The target is NTF2-related export protein 1-like isoform X2 from Comatulida, or possibly one domain of it: MAAVSSVTFKAAADSACQAGEAFHKIYFETFDKKRNKIDTLYHDTSTMVWNGHPVRGSKEITAFLEHLPTSETTLENLMCQPVIDTFTEGQTTVLVTIFGHIKFNGHKEKPFTANFTLARPVQSKVFKIFSNYFRYQE

The starting design is a 68-residue minibinder: RRRRANRIIRRLLSSLPQFPDRPSVRDFLSKPDPTAEDVRRLFEALEFAPKQVERQVRFYERLLAEDQ

The predicted pose of the binder on its target:
């Protein structure tokens, strides 16, 4: 039992690592270069907190993000964690934490932290954002 | 002096949405001047994938080099 649990957990950690590494490339490529397509990454009922400002729903989130200036993002670190119980219960949920720098046109480059909760239902091969946080680091 | 590197790694840890309350985490946070090996032990104790552990160790090593 312990050996089976250890193997299952290692598989979950590896899967979260793979998902987070693929996700961050897609997300920030979309954010920086294809902002009008960012809605395809968000679940319909997703939530976002942007520098303390809450936004609910994929349509409102994408409208908010599209009003931001064009940007260039440099990723400095990535941490990926599985949500332990979901890998054995049919919905795969991954927590992604990103540290980097972002330059919005017309503004100084700033360090930021972003968090994402990604989920993939049993019958889907596609992760969607169910929640995310974005915060400048002062 | 390793103040900047230590501050940055602690900020990253505080940003994790899932932060297990384990003896190894408390031990790491109690250290005033953690080494790269301390970072390795921490992320191993948090059960990150090996590639992730190495990413964090290399990140911390880079920060330590910048503090020189």
């Amino acid at each position: 039992m312990a050996a089976v649990s250890s193997v299952t957990f290692k598989a979950a950690a590896d899967s979260a690592c793979q998902a987070g590494e693929a996700f961050h490339k897609i997300y920030f490529e979309t954010f920086d270069k294809k902002r009008n397509k960012i809605d395809t990454l968000y679940h319909d009922t997703s939530t976002m907190v942007w520098n303390g400002h809450p936004v609910r729903g994929s349509k409102e989130i994408t409208a908010f993000l599209e009003h931001l200036p064009t940007s260039e993002t440099t990723l400095e670190n990535l941490m990926c964690q599985p949500v332990i119980d979901t890998f054995t219960e049919g919905q795969t949920t991954v927590l992604v934490t990103i540290f980097g720098h972002i330059k919005f046109n017309g503004h100084k480059e700033k360090p930021f932290t972003a968090n994402f909760t990604l989920a993939r239902p049993v019958q889907s091969k596609v992760f969607k954002i169910f929640s995310n946080y974005f915060r400048y680091q002062e | 002096r390793r103040r900047r590197a230590n501050r940055i790694i602690r900020r990253l840890l505080s940003s994790l949405p899932q932060f297990p309350d384990r003896p190894s985490v408390r031990d790491f946070l109690s250290k005033p001047d953690p080494t790269a090996e301390d970072v390795r032990r921490l992320f191993e104790a948090l059960e990150f994938a090996p590639k992730q552990v190495e990413r964090q160790v290399r990140f911390y090593e880079r920060l330590l080099a910048e503090d020189q």

The site spans a target helix carrying Ala13, Cys17 and Glu21, a strand from Glu76 to Pro82, and further strand residues including Leu95 and Phe99. All structures and binding effects here are computed, not measured. Each mutant is compared with the parent, the best design so far.

## Positions 11, 17 and 52

Binder Arg11 touches target Gln137, and Pro17 touches target Leu95. Gln52, in helix 4, hydrogen-bonds to the target's Cys80 backbone. Would R11G, P17E and Q52M strengthen the grip?

No, the predicted grip weakens. Met52 lies against target Cys17, Met79 and Cys80 but cannot make that bond, while Gly11 and Glu17 offer little contact. Any of these losses could matter.

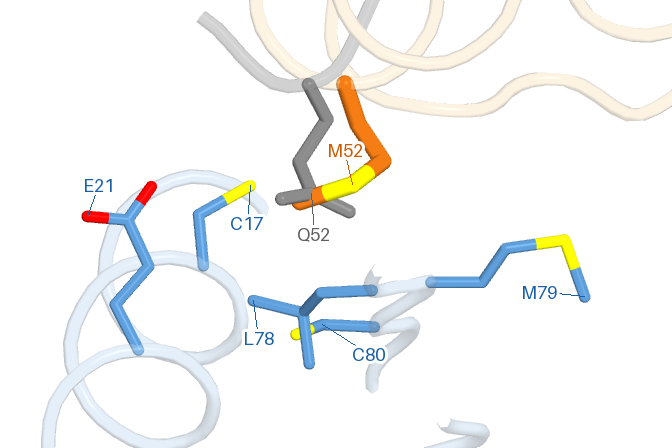
Q52M near target Cys17, Met79 and Cys80, with the old side chain gray, the new one orange and target residues blue. Each close-up shows one of several predicted models, with close polar atoms joined by dashes; only those that persist from model to model count as bonds in the text.

## Positions 16, 18, 48 and 55

The binder's loop residues Leu16 and Phe48 cover target Met79, Gln18 bonds to target Gln81 and Pro82, and Arg55 pairs with target Glu21. Are L16K, Q18E, F48W and R55K a gain in affinity?

No, predicted affinity falls sharply, and no reliable complex emerges. Charge and extra bulk beside a greasy methionine are plausible causes.

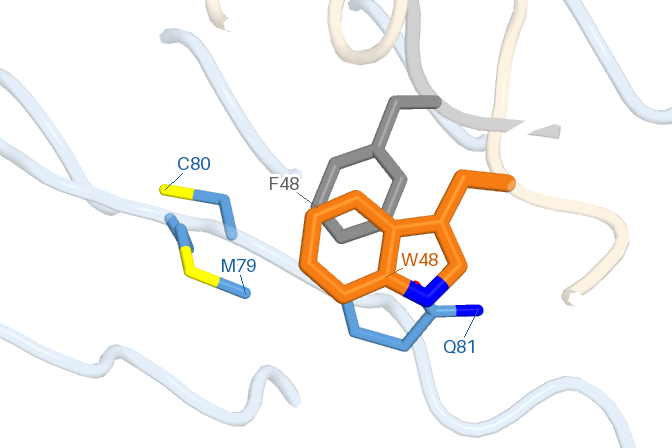
F48W beside target Met79, Cys80 and Gln81.

## Positions 47, 49 and 51

Binder Glu47, Ala49 and Lys51 face the target helix, meeting Phe9, Ala13 and, faintly, Cys17. What consequence do E47L, A49W and K51E have?

Predicted binding becomes much weaker, with the binder's placement uncertain. Tryptophan may be too large for alanine's space.

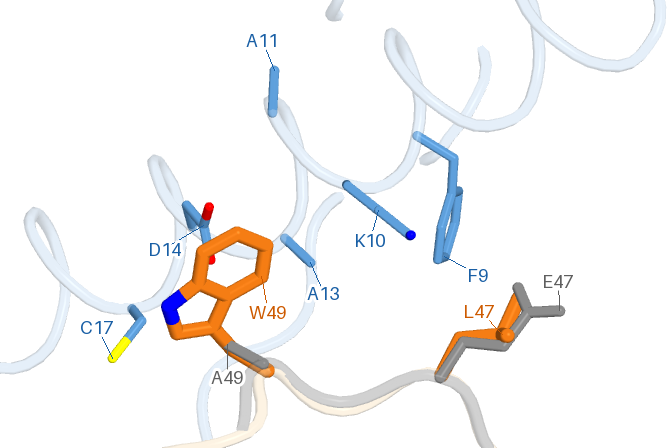
A49W and E47L, laid onto the parent's pose, near target Phe9, Ala13 and Cys17.

## Positions 18, 19, 47 and 52

Binder Gln18 and Gln52 bond to the target strand, Glu47 touches target Phe9, and Phe19 has no regular partner. Do Q18L, F19Y, E47G and Q52S leave binding unchanged?

No, predicted binding drops steeply, without a convincing docked structure. Serine may be too short to reach the target backbone as Gln52 does.

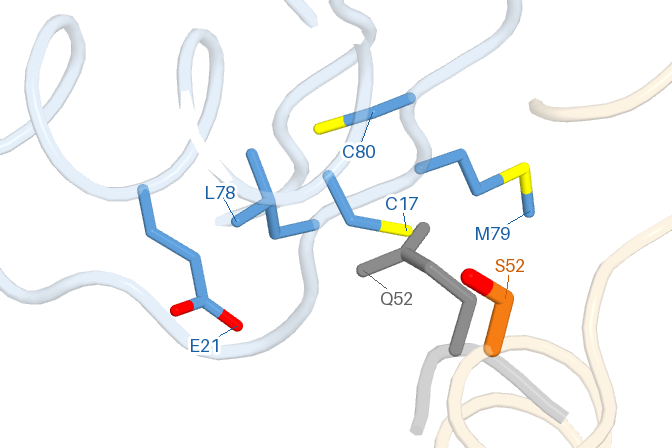
Q52S near target Cys17 and Cys80.

## Positions 24, 47 and 52

Binder Ser24, in helix 2, makes no lasting target contact. Would S24I, together with E47G and Q52S again, be a step backward?

Yes, a large predicted one, and the pose is again unresolved. The shared pair is suspect, though neither substitution is tested alone.

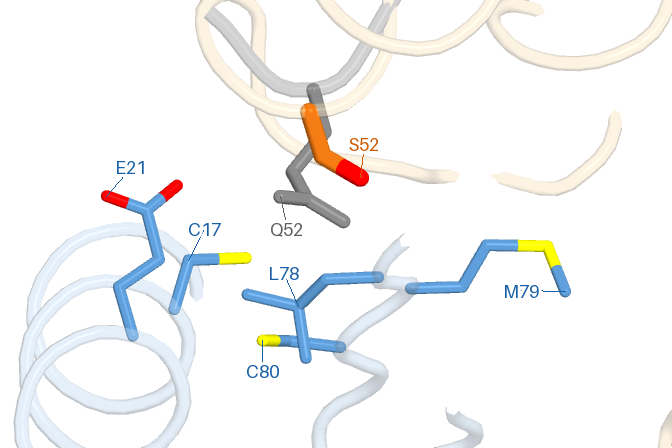
Q52S with target Glu21, Leu78 and Cys80.

## Positions 43, 47 and 62

Binder Phe43, in helix 3, rests on target Met79. Glu47 meets target Phe9, and Arg62 forms a salt bridge with target Glu76. Would F43V, E47F and R62H tighten the hold?

No, the modelled hold is far weaker, with no dependable arrangement. Valine probably covers methionine less well than a ring does.

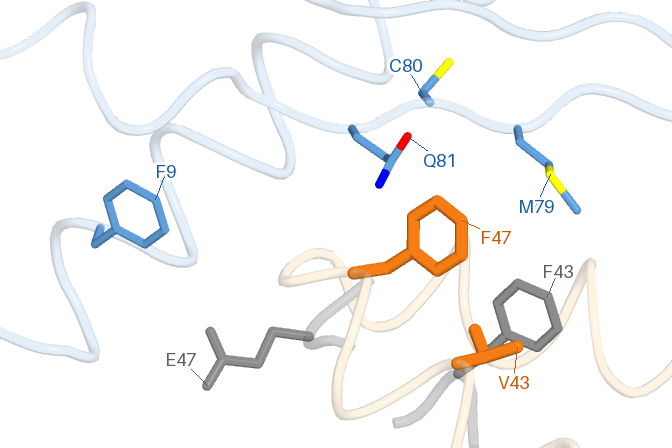
E47F and F43V near target Phe9 and Met79.

## Positions 16, 43, 47 and 62

L16M and F43V alter binder side chains on target Met79, while E47K and R62I alter those on target Phe9 and Glu76. Is this a gain-of-affinity mutant?

No, computed affinity is greatly reduced, and docking is uncertain. As in the previous mutant, losing the Phe43 ring or the Arg62 charge could be responsible.

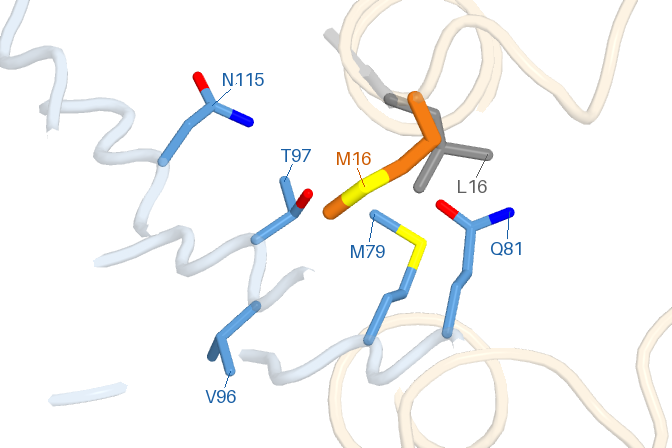
L16M, laid onto the parent's pose, near target Met79, Gln81 and Thr97.

## Positions 12, 18 and 19

Binder Leu12, in helix 1, touches target Met79 and Phe99. Gln18 bonds to target Gln81 and Pro82, and Phe19 has no settled contact. What do L12Q, Q18Y and F19Y do to binding?

Predicted binding becomes much stronger, and this mutant is the new parent. Gln12 stays against target Phe99 and adds hydrogen bonds to Glu76 and Asn77. Tyr18 keeps the backbone bond to target Gln81, while Tyr19 remains unengaged. An amide seems well suited to this border of polar and greasy surface, although the substitutions share the credit.

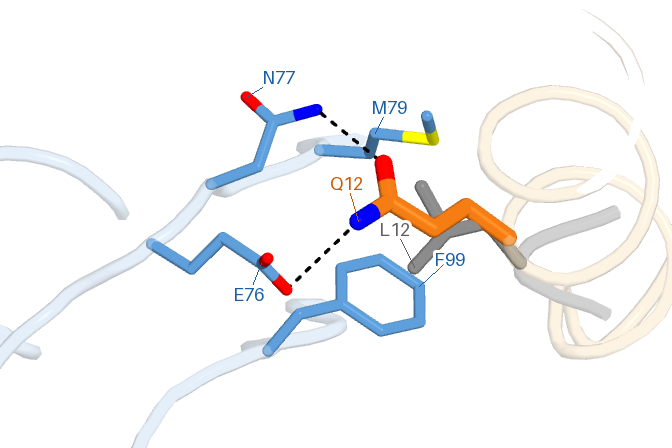
L12Q among target Glu76, Asn77, Met79 and Phe99.

## Positions 12, 18 and 56

Binder Gln12 and Tyr18 make the bonds just described, and Gln56 bonds to target Asn77 and the Leu78 backbone. Do Q12L, Y18H and Q56F leave binding as it is?

No, predicted binding goes far down and the binder shifts. Leu12 and Phe56 touch target Met79 without hydrogen bonding, and His18 disengages. Greasy contact apparently cannot replace these polar anchors.

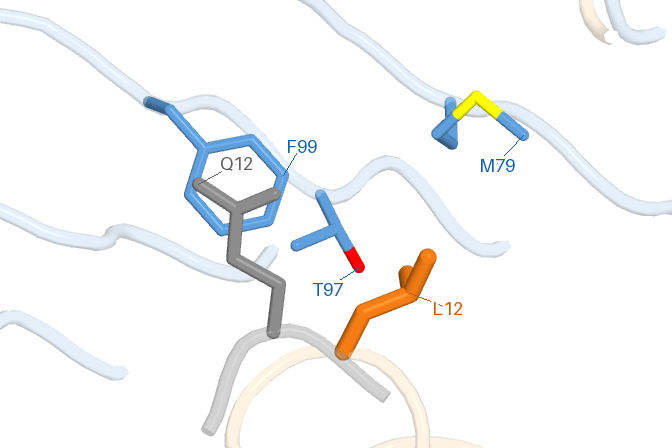
Q12L near target Met79, Thr97 and Phe99, with the parent laid onto the mutant's pose.

## Positions 15, 55 and 58

Binder Ser15 touches target Phe99 and bonds to Arg135. Arg55 pairs with target Glu21, while Arg58 has no regular partner. Would S15Q, R55S and R58K set the binder back?

No, the prediction is more like standing still, and the parent stays. Gln15 bonds to target Thr113, and Ser55 loses contact. The salt bridge may be dispensable, or its loss offset.

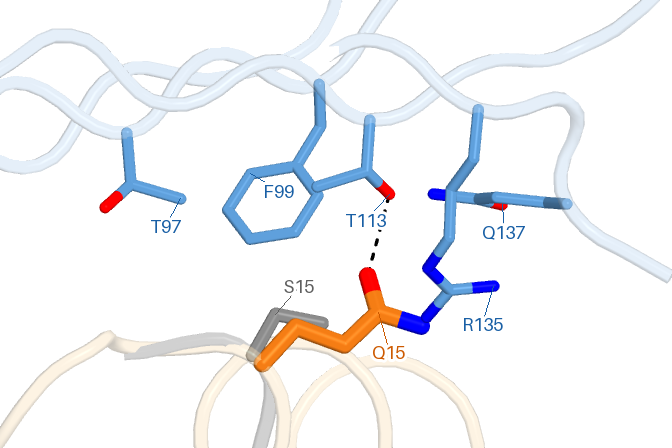
S15Q near target Phe99, Thr113 and Arg135.

## Positions 15, 16, 47 and 55

Binder Ser15, Leu16, Glu47 and Arg55 meet target Phe99, Met79, Phe9 and Glu21, respectively. Would S15T, L16F, E47M and R55G strengthen the grip?

No, it is predicted to weaken greatly. Thr15 bonds to target Thr97 and Phe16 spreads toward Leu95, but binder Gln12 and Tyr18 lose their bonds to target Glu76 and Gln81. The larger ring may displace those anchors.

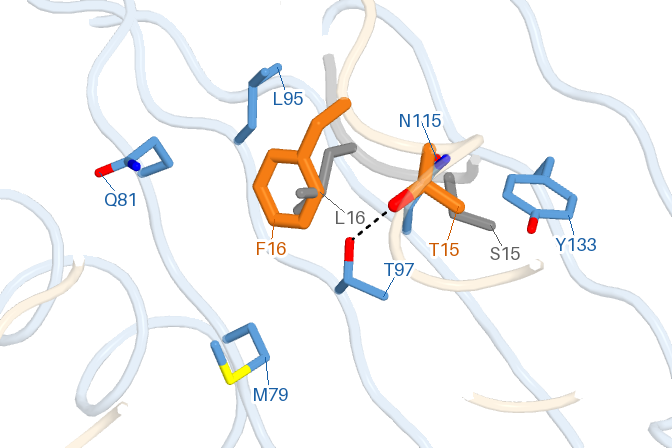
S15T and L16F near target Met79, Leu95 and Thr97, with the parent laid onto the mutant's pose.

## Positions 12, 47 and 48

Binder Gln12 bonds to target Glu76 and Asn77, Glu47 touches target Phe9, and Phe48 covers target Met79 and Gln81. Do Q12W, E47K and F48Q raise affinity?

No, expected affinity plunges, leaving no trustworthy pose. Removing both an amide anchor and an aromatic cover is a likely reason.

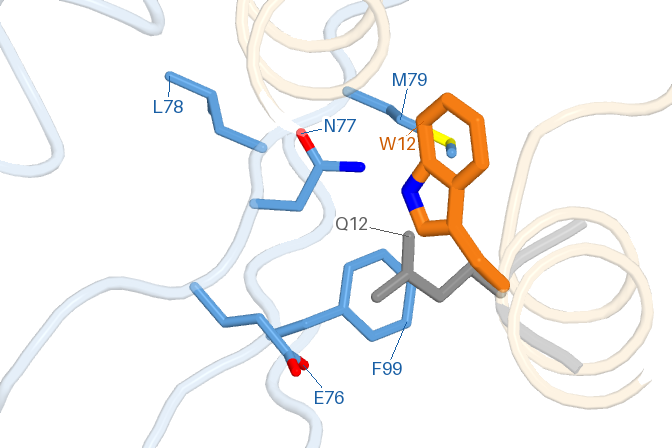
Q12W, laid onto the parent's pose, near target Glu76, Asn77 and Phe99.

## Positions 12, 43, 55 and 59

Binder Gln12 and Phe59 both meet target Glu76 and Asn77. Phe43 sits on target Met79, and Arg55 pairs with target Glu21. What follows from Q12E, F43W, R55V and F59Y?

Modelled binding becomes far weaker, with no clear placement. Binder Glu12 may repel target Glu76, and Trp43 may crowd the interface.

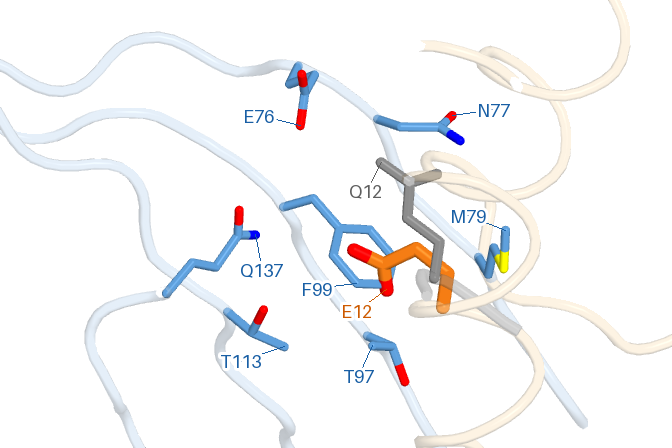
Q12E, laid onto the parent's pose, near target Glu76 and Asn77.

## Positions 11, 16, 17 and 51

Binder Leu16 and Pro17 touch target Met79 and Leu95, while Arg11 and Lys51 only graze the target. Is binding unchanged by R11G, L16F, P17L and K51Y?

No, predicted binding goes down. Tyr51 gains a bond to target Glu21, but Phe16 trades target Met79 for Leu95, and Leu17 loses contact. The bonds to target Glu76 and Gln81 vanish again, adding to the suspicion about Phe16.

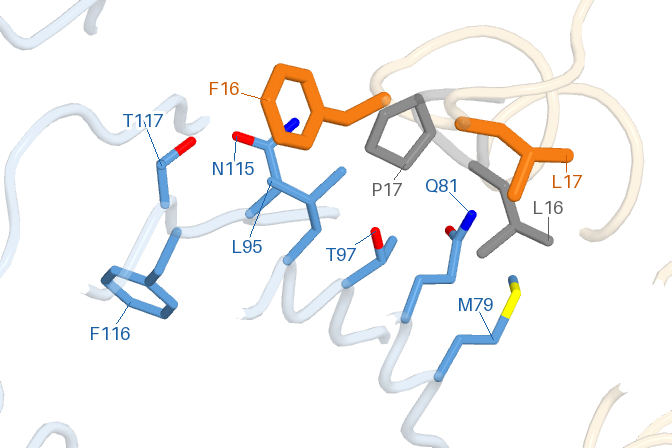
L16F and P17L near target Met79, Gln81 and Leu95.

## Positions 16, 43, 49 and 59

Binder Leu16 and Phe43 flank target Met79, Ala49 touches target Cys17, and Phe59 lies over target Glu76 and Asn77. Would L16V, F43Y, A49E and F59Y be a step backward?

Yes, computed binding worsens. Val16 and Tyr43 keep their contact, and Tyr59 gains a bond to target Glu76 as Gln12 loses its own. Glu49 scarcely reaches target Cys17, perhaps because its size and charge fit poorly there.

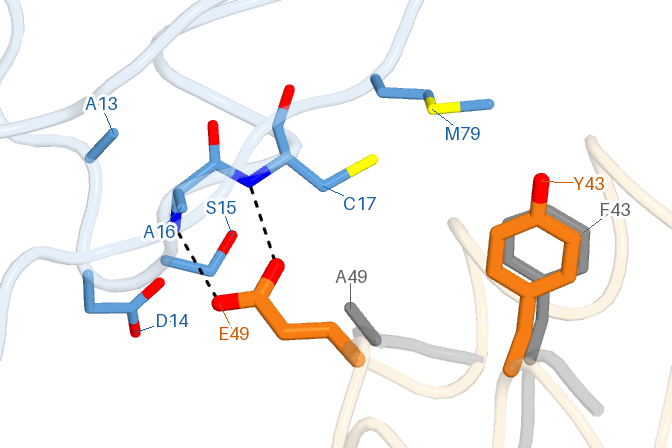
A49E and F43Y near target Ala13, Cys17 and Met79.

## Positions 9, 24, 47 and 67

Binder Ile9 brushes target Met79, Glu47 touches target Phe9, and Ser24 and Asp67 have no stable partners. Would I9M, S24E, E47G and D67E improve the grip?

Yes, predicted binding strengthens, and this mutant becomes the parent. The new residues make little contact themselves, but binder Phe48 and Ala49 regain target Cys80 and Ala13. Glycine may let that loop settle, though its effect is not isolated. Its presence here makes Q52S the likelier problem in their earlier pairings.

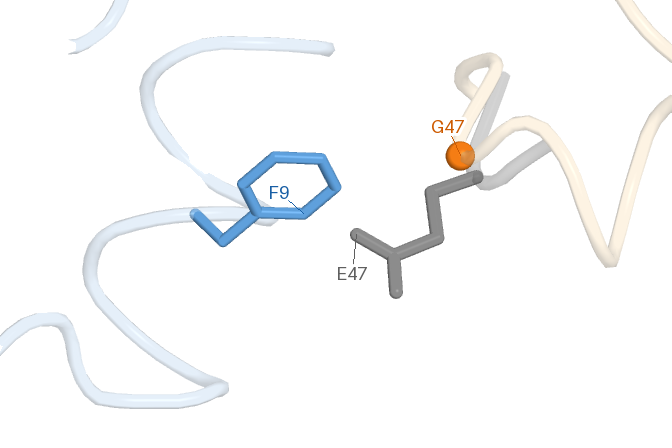
E47G beside target Phe9.

## Positions 12, 43 and 59

Binder Gln12 and Phe59 share target Glu76 and Asn77, and Phe43 covers target Met79. Are Q12R, F43A and F59L a gain in affinity?

No, predicted affinity drops heavily, and no credible complex forms. Losing both rings may outweigh any attraction between Arg12 and target Glu76.

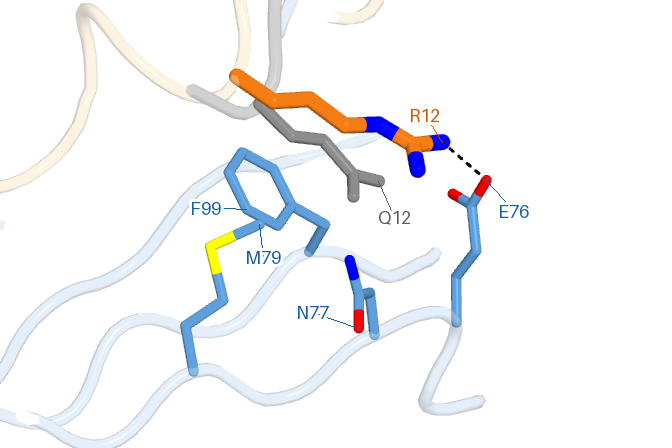
Q12R near target Glu76, Asn77, Met79 and Phe99.

## What the target wants

The best design carries I9M, L12Q, Q18Y, F19Y, S24E, E47G and D67E. It is predicted to bind far better than the start, with a confidently modelled interface: RRRRANRIMRRQLSSLPYYPDRPEVRDFLSKPDPTAEDVRRLFEALGFAPKQVERQVRFYERLLAEEQ

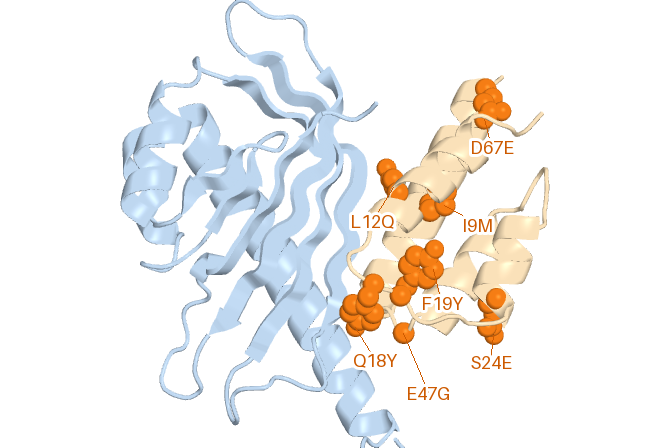
The final complex, with the target pale blue, the binder pale orange and side chains that differ from the start as orange spheres.

The predictions favor a greasy cover for target Met79, supplied by binder Leu16, Phe43 and Phe48, with hydrogen bonds around it. Binder Gln12 reaches target Glu76 and Asn77, Gln56 reaches Asn77 and the Leu78 backbone, and Gln52 reaches the Cys80 backbone and Glu21. Binder Tyr18 holds target Gln81 and Pro82, while Pro17 lies on target Leu95 and Phe59 over Glu76 and Asn77.

Facing the target helix, the predictions favor small residues, binder Gly47 and Ala49, while positions 15 and 55 seem to allow some variation. Since every substitution came with others, the cautions are inferences: avoid resizing the side chains around target Met79, putting bulk or charge at binder position 49, or giving up the glutamines at 12, 52 and 56.